A methionine on a β-strand stands out at this site on acetolactate synthase from Alphaproteobacteria: its backbone pairs with a strand of the starting minibinder, while nonpolar binder side chains gather around it.

The target, possibly a single domain of the enzyme: MTERLTIHFTPAEGAVLRMLGLVERRGYLLRHVTMKEDGGTASLVIDVEPRDSGRRVEVVAQQLGRLIDVNSVNLATPDAGSFS

The starting binder: SKRIERIFQEAVEELIKNGGLSPEAIAILKKLKVRFDFTDDGQIVTVTVVDEQGNTFIITFDTKMKPKLIKELFKVILMHFVMSLAYLYRAAAQ

Predicted structure:
């Protein structure tokens, strides 16, 4: 099942590496990455697939939210409405 | 469009030179097929990267992003993609 993470962050050197490395280390494959930059902030929308069925994307979202560069993390399936 | 393609080529060259990739990962990187699709107004680009077996990765971003950020995005994604493929190919004994 493909899950979508929307990450709002401050684009510093290495921030993308830290975020995507965390996702990969948690056993998710990256399928699609969309990035936008606006002023001093940026958004990263990633579509991920777990390597096995035992993984919980909520754990990854919580861990991403702990990174110093990250302002917020939202979860959605690619065809689900966003939470506002 | 040639600016984004040049940044991509620079990212590939830097990975080969300084990226710490195994010879197997470098060989994979050199054989990747890449396609750049721009929207009609040129503001959004979609980059599709495919290996010889059809494994695919897609990157979509605003062409107005800073060049250094675009290059970092390319390098991080390509590094992860080819390293994963190198491990898979080694396990398959191919």
């Amino acid at each position: 099942m493909t899950e979508r993470l929307t990450i709002h962050f401050t684009p510093a050197e290495g921030a993308v590496l830290r975020m995507l490395g965390l996702v990969e280390r948690r056993g998710y494959l990256l399928r699609h990455v969309t990035m936008k930059e606006d002023g001093g902030t940026a958004s990263l929308v990633i579509d991920v697939e777990p390597r096995d069925s035992g993984r919980r994307v909520e754990v990854v979202a919580q861990q991403l939210g702990r990174l110093i560069d990250v302002n917020s993390v939202n979860l959605a399936t690619p065809d689900a409405g966003s939470f506002s | 469009s040639k600016r984004i393609e040049r940044i991509f080529q620079e990212a590939v060259e830097e990975l080969i030179k300084n990226g710490g990739l195994s010879p197997e990962a470098i060989a994979i990187l050199k054989k990747l097929k890449v396609r750049f699709d721009f929207t009609d107004d040129g503001q959004i680009v979609t980059v599709t990267v495919v290996d010889e077996q059809g494994n695919t990765f897609i990157i979509t971003f605003d062409t107005k992003m800073k060049p250094k950020l675009i290059k970092e995005l390319f390098k991080v994604i390509l590094m992860h993609f080819v390293m994963s493929l190198a491990y898979l190919y080694r396990a398959a004994a191919q």

That methionine is target M35, and the binder meets the site mainly through strand 3 and helix 3. All structures and outcomes here come from computation, with nothing measured. Each variant edits the baseline, the best binder so far.

## Variant 1: I77→M and H80→N

On helix 3, I77 rests against target V33, and H80 against target E24. What follows from I77→M with H80→N?

Prediction: The pair is predicted to boost binding and enters the baseline. Both residues keep their partners and also reach target L30. Better coverage of that leucine may explain the gain, though neither edit can be credited alone.

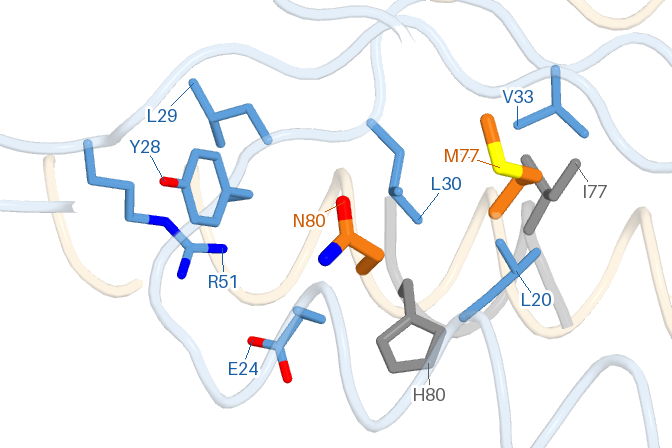
H80→N and I77→M near target E24, L30 and V33, with old side chains gray, new ones orange and target residues blue. In every panel, a dashed line is a polar contact in that particular model; the description keeps to bonds found in a majority of the models.

## Variant 2: F57→W and V76→F

F57 on strand 3 grazes target L30 and R31, while V76 on helix 3 meets target L17 and L20. How do the larger side chains of F57→W and V76→F fare?

Prediction: They are expected to diminish binding sharply, so the baseline stands. W57 contacts target L30, and F76 adds target G21, E24 and L30. However, binder I58 loses its backbone hydrogen bond to target R31, and binder M77 and N80 lose packing, suggesting that the bulk displaces its neighbors.

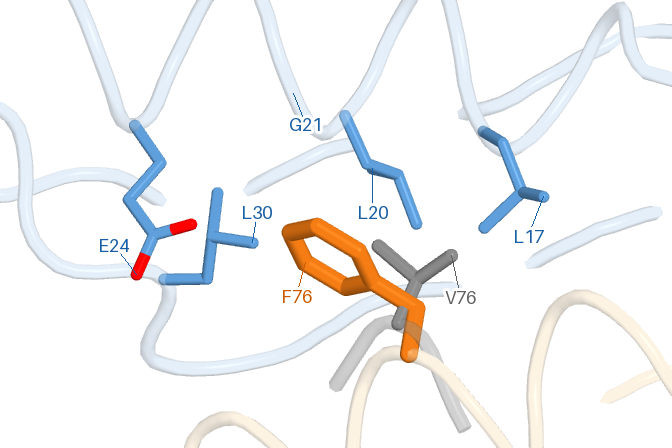
V76→F among target L17, L20, G21, E24 and L30.

## Variant 3: I58→N and I59→W

In strand 3, I58 pairs with the backbone of target R31 and V33 and lies against target H32. Its neighbor I59 skims target H32 and V33. What do I58→N and I59→W do?

Prediction: Modelled binding diminishes greatly, and both edits are dropped. N58 hydrogen-bonds to target H32 and W59 leans on target V33, but the backbone pairing at 58 disappears. Disturbed strand pairing is the likely cost.

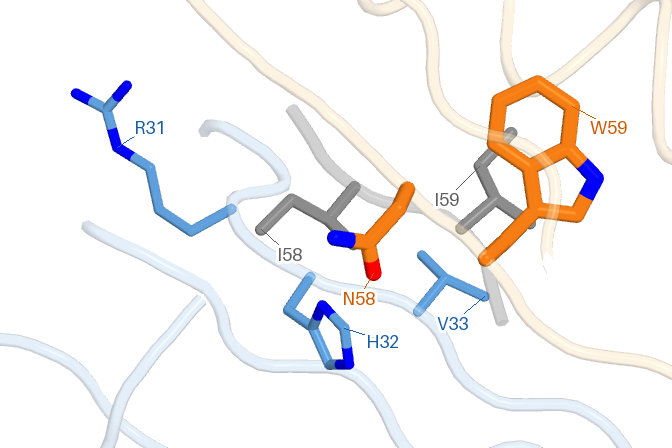
I58→N and I59→W opposite target R31, H32 and V33.

## Variant 4: D62→Q and M77→A

D62 on strand 3 only brushes target M35, and M77 on helix 3 contacts target L30 and V33. Where do D62→Q and M77→A lead?

Prediction: Together they boost predicted binding and are carried forward. Q62 lies along target K36 and hydrogen-bonds to the backbone of target E37. A77 hardly reaches target L30, while binder F57 settles against target L30, R31 and V33. The gain could reflect glutamine's reach, the removal of a negative charge near target E37, or room freed by alanine.

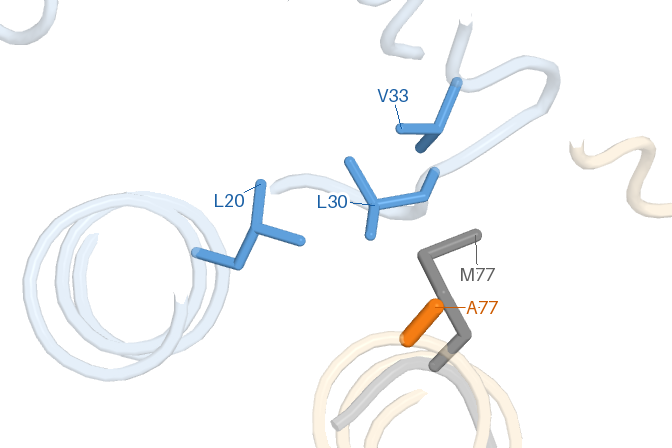
M77→A near target L20, L30 and V33.

## Variant 5: Q62→A and E72→F

Q62 now engages target K36 and E37. On helix 3, E72 hydrogen-bonds to the backbone of target G14 and touches target V16. What happens with Q62→A and E72→F?

Prediction: This variant is predicted to diminish binding severely and is set aside. Only faint contacts remain, A62 with target M35 and F72 with target E13. Neither new side chain can hydrogen-bond to the target backbone, which probably matters, although their shares of the loss are unknown.

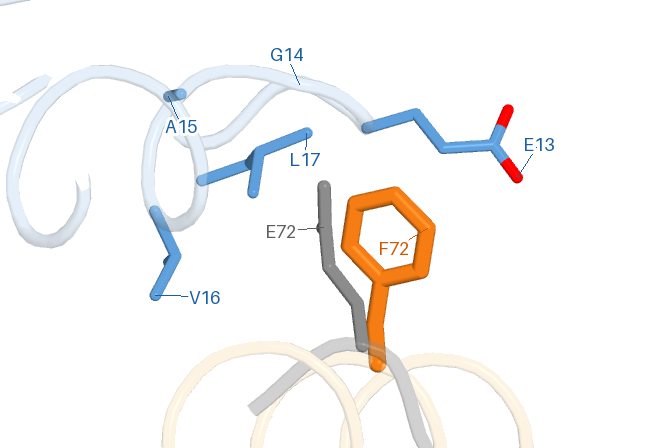
E72→F beside the target stretch from E13 to L17.

## Variant 6: F57→L

The ring of F57 on strand 3 sits against target L30, R31 and V33. How does F57→L compare?

Prediction: Leucine is predicted to boost binding and joins the baseline. It retains only target L30, and binder T56 loses a backbone hydrogen bond to target R31. These contacts do not explain the gain; perhaps a smaller nonpolar side chain fits with less strain.

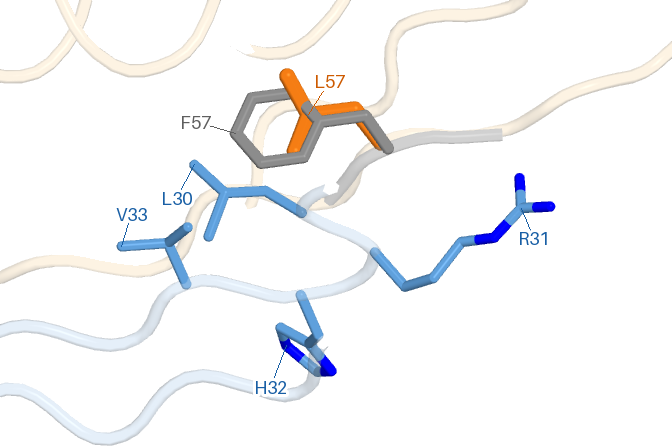
F57→L alongside target L30, R31, H32 and V33.

## Variant 7: A91→K

Near the end of helix 3, A91 has no lasting contact with the target. Does A91→K change anything?

Prediction: Computed binding gets a boost, and K91 is kept. It forms a salt bridge with target D52, presumably because the long, positively charged side chain spans a gap that alanine cannot.

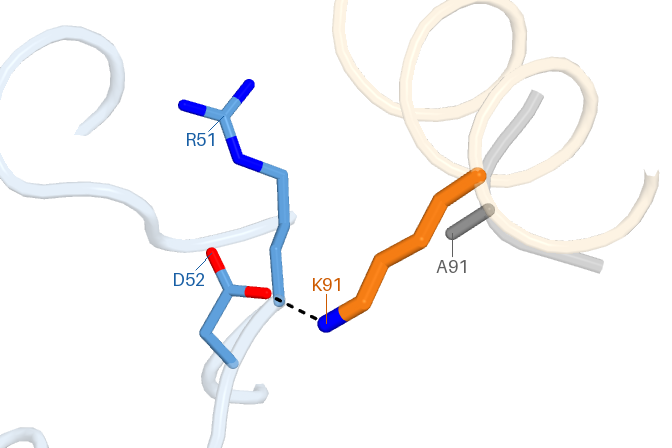
A91→K with target R51 and D52.

## Variant 8: K64→Q

K64, in the loop after strand 3, makes glancing contact with target E37. What comes of removing its charge with K64→Q?

Prediction: Binding is expected to stay about level, so the baseline keeps lysine. Q64 finds no steady partner, suggesting that the nearby opposite charges contribute little.

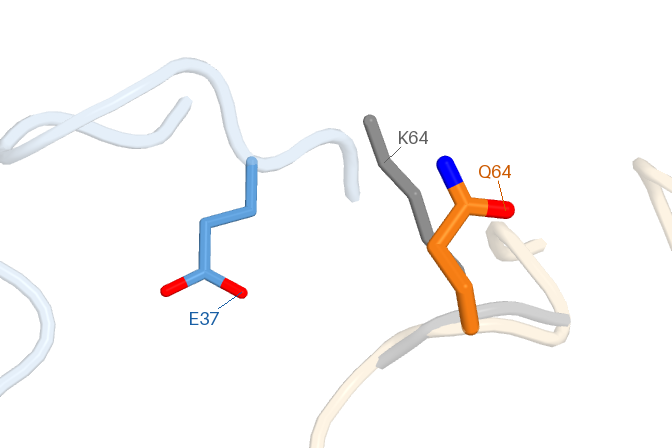
K64→Q near target E37.

## Variant 9: I58→Y and K64→Y

Strand residue I58 pairs with target R31 and V33 and touches target H32, while loop residue K64 brushes target E37. What about I58→Y with K64→Y?

Prediction: Little changes in modelled binding, and neither edit is retained. Y58 preserves the pairing and the histidine contact, Y64 has no stable partner, and binder L57 gains target R31. Position 58 seems to tolerate another strand-friendly residue while its backbone bonds survive.

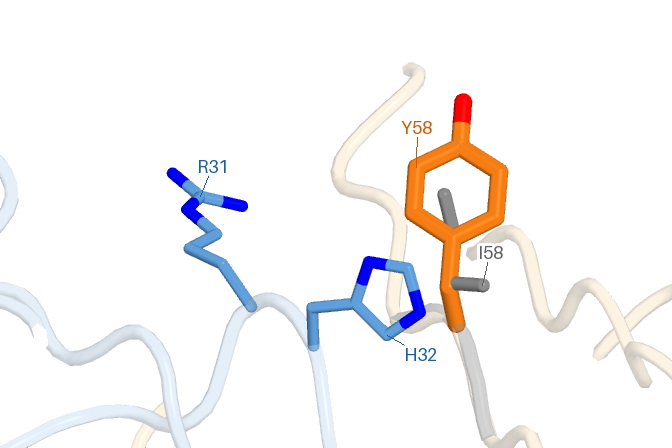
I58→Y beside target R31 and H32.

## Variant 10: T60→N

T60 on strand 3 pairs with the backbone of target V33 and M35 and rests on target T34. Does T60→N matter?

Prediction: Predicted binding holds steady, and threonine stays. N60 makes the same contacts, and binder L57 picks up target R31. The main chain probably does most of the work here.

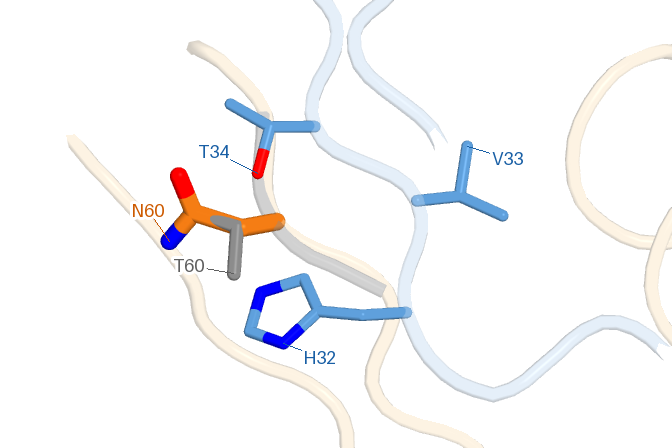
T60→N across from target H32, V33 and T34.

## Variant 11: M65→W

Loop residue M65 leans on target M35. What is the effect of a broad ring, M65→W?

Prediction: No appreciable change in binding is predicted, leaving the baseline as it is. W65 spreads over target P11, M35, K36, E37 and A42. Binder K68 also gains a salt bridge to target E13, and binder L73 reaches target V16. Why these additions bring no benefit is unclear.

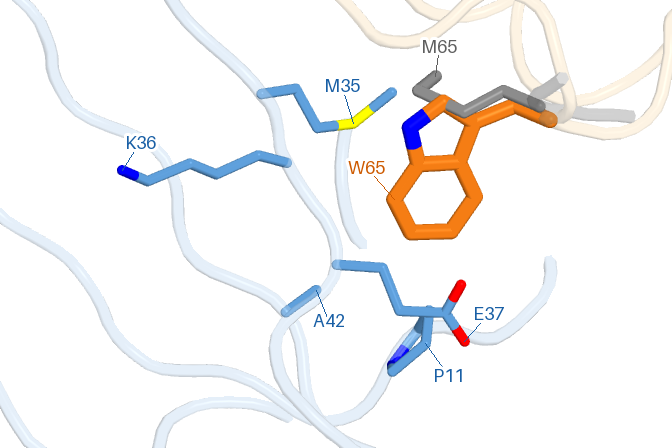
M65→W amid target P11, M35, K36, E37 and A42.

## Variant 12: S84→N

S84 on helix 3 touches target L29 and R51, hydrogen-bonding to the arginine. How does S84→N perform?

Prediction: The two come out about even in computed binding, so serine remains. N84 keeps the leucine contact and the arginine bond, and adds a hydrogen bond to the backbone of target Y28. That bond may merely replace one with water.

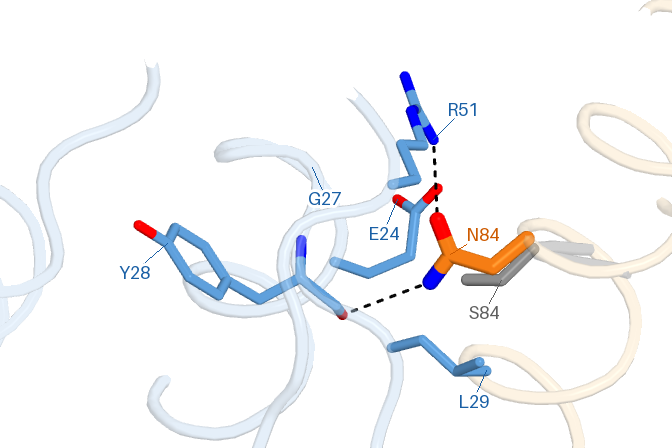
S84→N near target Y28, L29 and R51.

## Variant 13: L57→F

On strand 3, L57 contacts target L30. With binder K91 now present, what does L57→F do?

Prediction: Restoring the ring is predicted to diminish binding, and leucine stays. F57 regains target R31 and V33, and binder T56 recovers its backbone bond to target R31. As in variant 6, fit seems to matter more than the extent of contact.

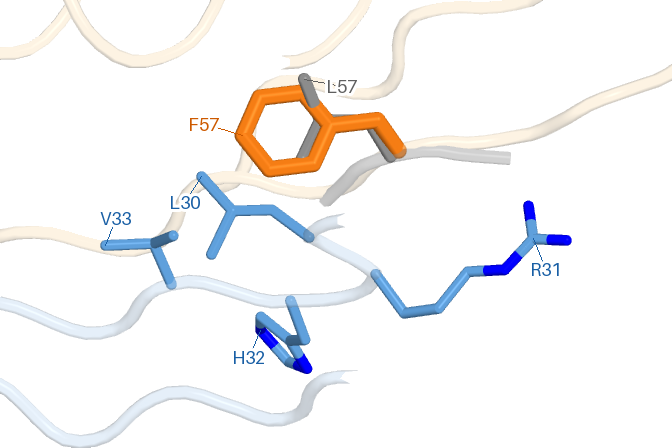
L57→F against target L30, R31, H32 and V33.

## Variant 14: T56→L and F81→E

T56 on strand 3 grazes target R31, and F81 on helix 3 lies against target L29. What results from T56→L with F81→E?

Prediction: Expected binding is much the same, and neither edit is adopted. L56 skims target L30 and R31, E81 skims target L29 and L30, and binder N80 loses a hydrogen bond to the backbone of target L30. Either the losses are minor or the edits offset each other.

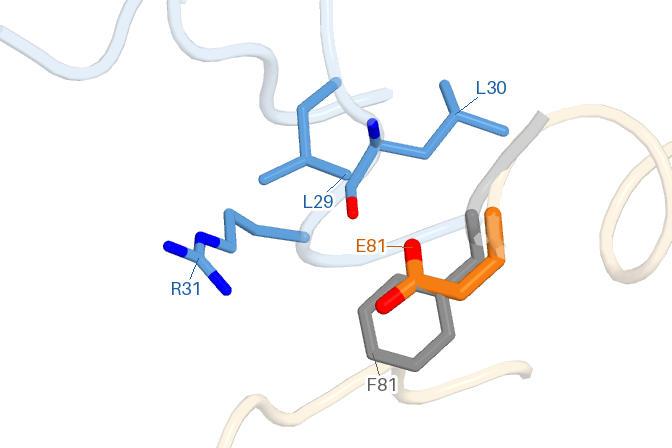
F81→E near target L29, L30 and R31.

## Variant 15: V76→A

V76 on helix 3 faces L17 and L20 of the target helix. What does trimming it, V76→A, bring?

Prediction: A boost in binding is predicted, and alanine enters the baseline. A76 keeps both leucines and adds target V16. Binder L57 and I59 gain target R31 and V33 respectively, and binder E72 bonds to the backbone of target A15. The smaller side chain plausibly lets the surfaces sit closer.

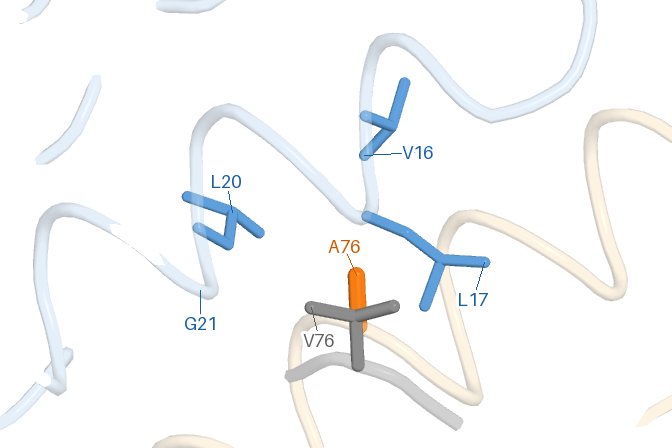
V76→A facing target V16, L17, L20 and G21.

## Variant 16: T56→W

Strand residue T56 has only a light touch on target R31. How does T56→W fare?

Prediction: It leaves modelled binding essentially unchanged and is not kept. W56 lies against target R31 and bonds to it through the binder backbone, while binder L69 reaches target P11. That bond also accompanies the less favored F57, so it may be worth little.

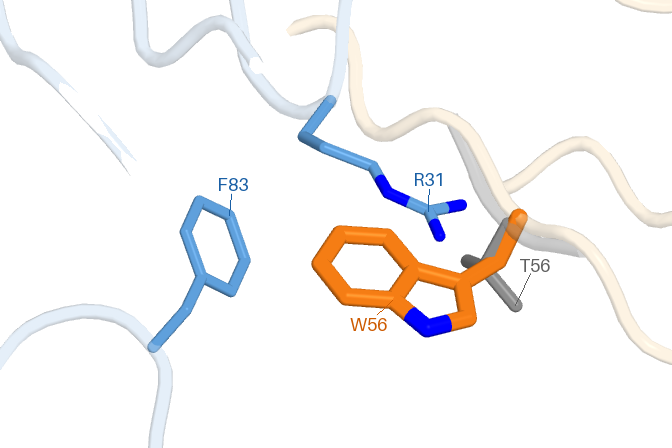
T56→W with target R31 and F83.

## Variant 17: T60→I

T60 on strand 3 still pairs with target V33 and M35 and touches target T34. What if it becomes nonpolar, T60→I?

Prediction: Binding is predicted to be about equal, so the baseline stands. I60 keeps those contacts and adds target H32. Threonine, asparagine and isoleucine all behave alike, again pointing to the backbone.

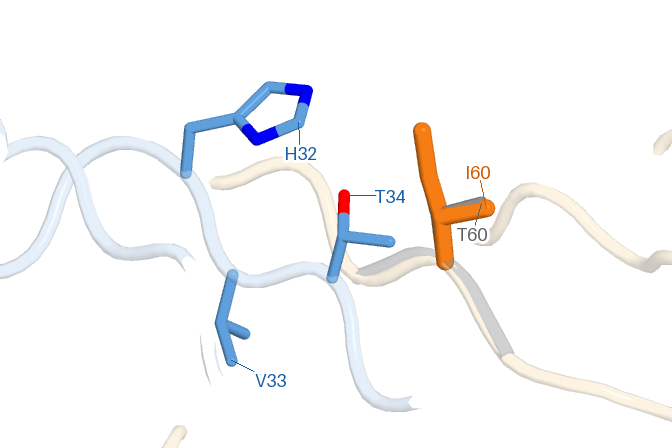
T60→I opposite target H32, V33 and T34.

## Variant 18: L69→I

L69 on helix 3 rests against target M35. Does moving its branch point, L69→I, make a difference?

Prediction: Computed binding scarcely moves, and leucine is retained. I69 meets the same methionine, so either nonpolar shape apparently serves.

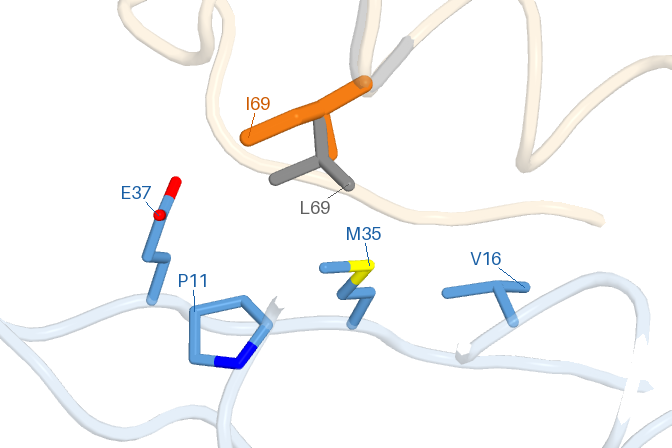
L69→I near target P11, V16, M35 and E37.

## What the target asks of a binder

The best design is variant 15, predicted to bind far better than the start. Its net edits are F57→L, D62→Q, V76→A, I77→A, H80→N and A91→K.

Its sequence: SKRIERIFQEAVEELIKNGGLSPEAIAILKKLKVRFDFTDDGQIVTVTVVDEQGNTLIITFQTKMKPKLIKELFKAALMNFVMSLAYLYRKAAQ

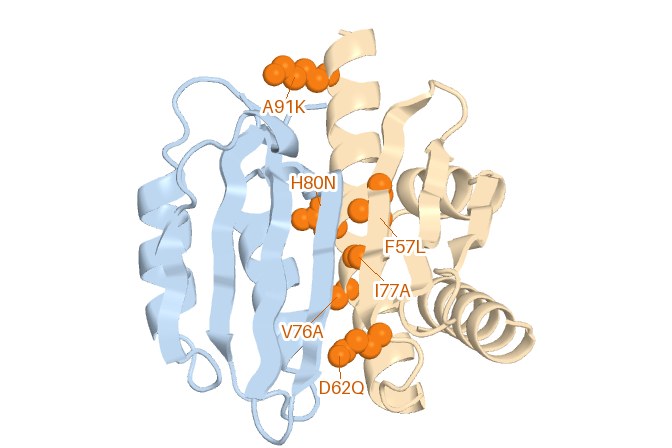
The whole final complex, with the target pale blue, the binder pale orange and side chains that differ from the start as orange spheres.

The predictions favor a binder strand whose positions 58 and 60 pair with the backbone of target R31, V33 and M35, with some freedom in their side chains. Leucine is preferred to phenylalanine at 57, and nonpolar binder residues at 65, 69 and 73 cover target M35. Binder Q62 extends the interface to target K36 and E37.

Along helix 3, the favored design points E72 at the backbone of target G14 through L17, where a carboxylate suits the start of a helix. It has alanines at 76 and 77, and N80 bonds to the backbone of target Y28 and L30. Binder S84, Y87 and L88 gather around target R51, while a positive side chain at 91 meets target D52. Support for binder positions 62, 72, 77 and 80 comes only from paired edits.

The predictions argue against combinations that crowd positions 57 and 76, break the strand pairing, or strip the hydrogen-bonding groups from 62 and 72. They favor a close, chemically matched fit over extra contact alone.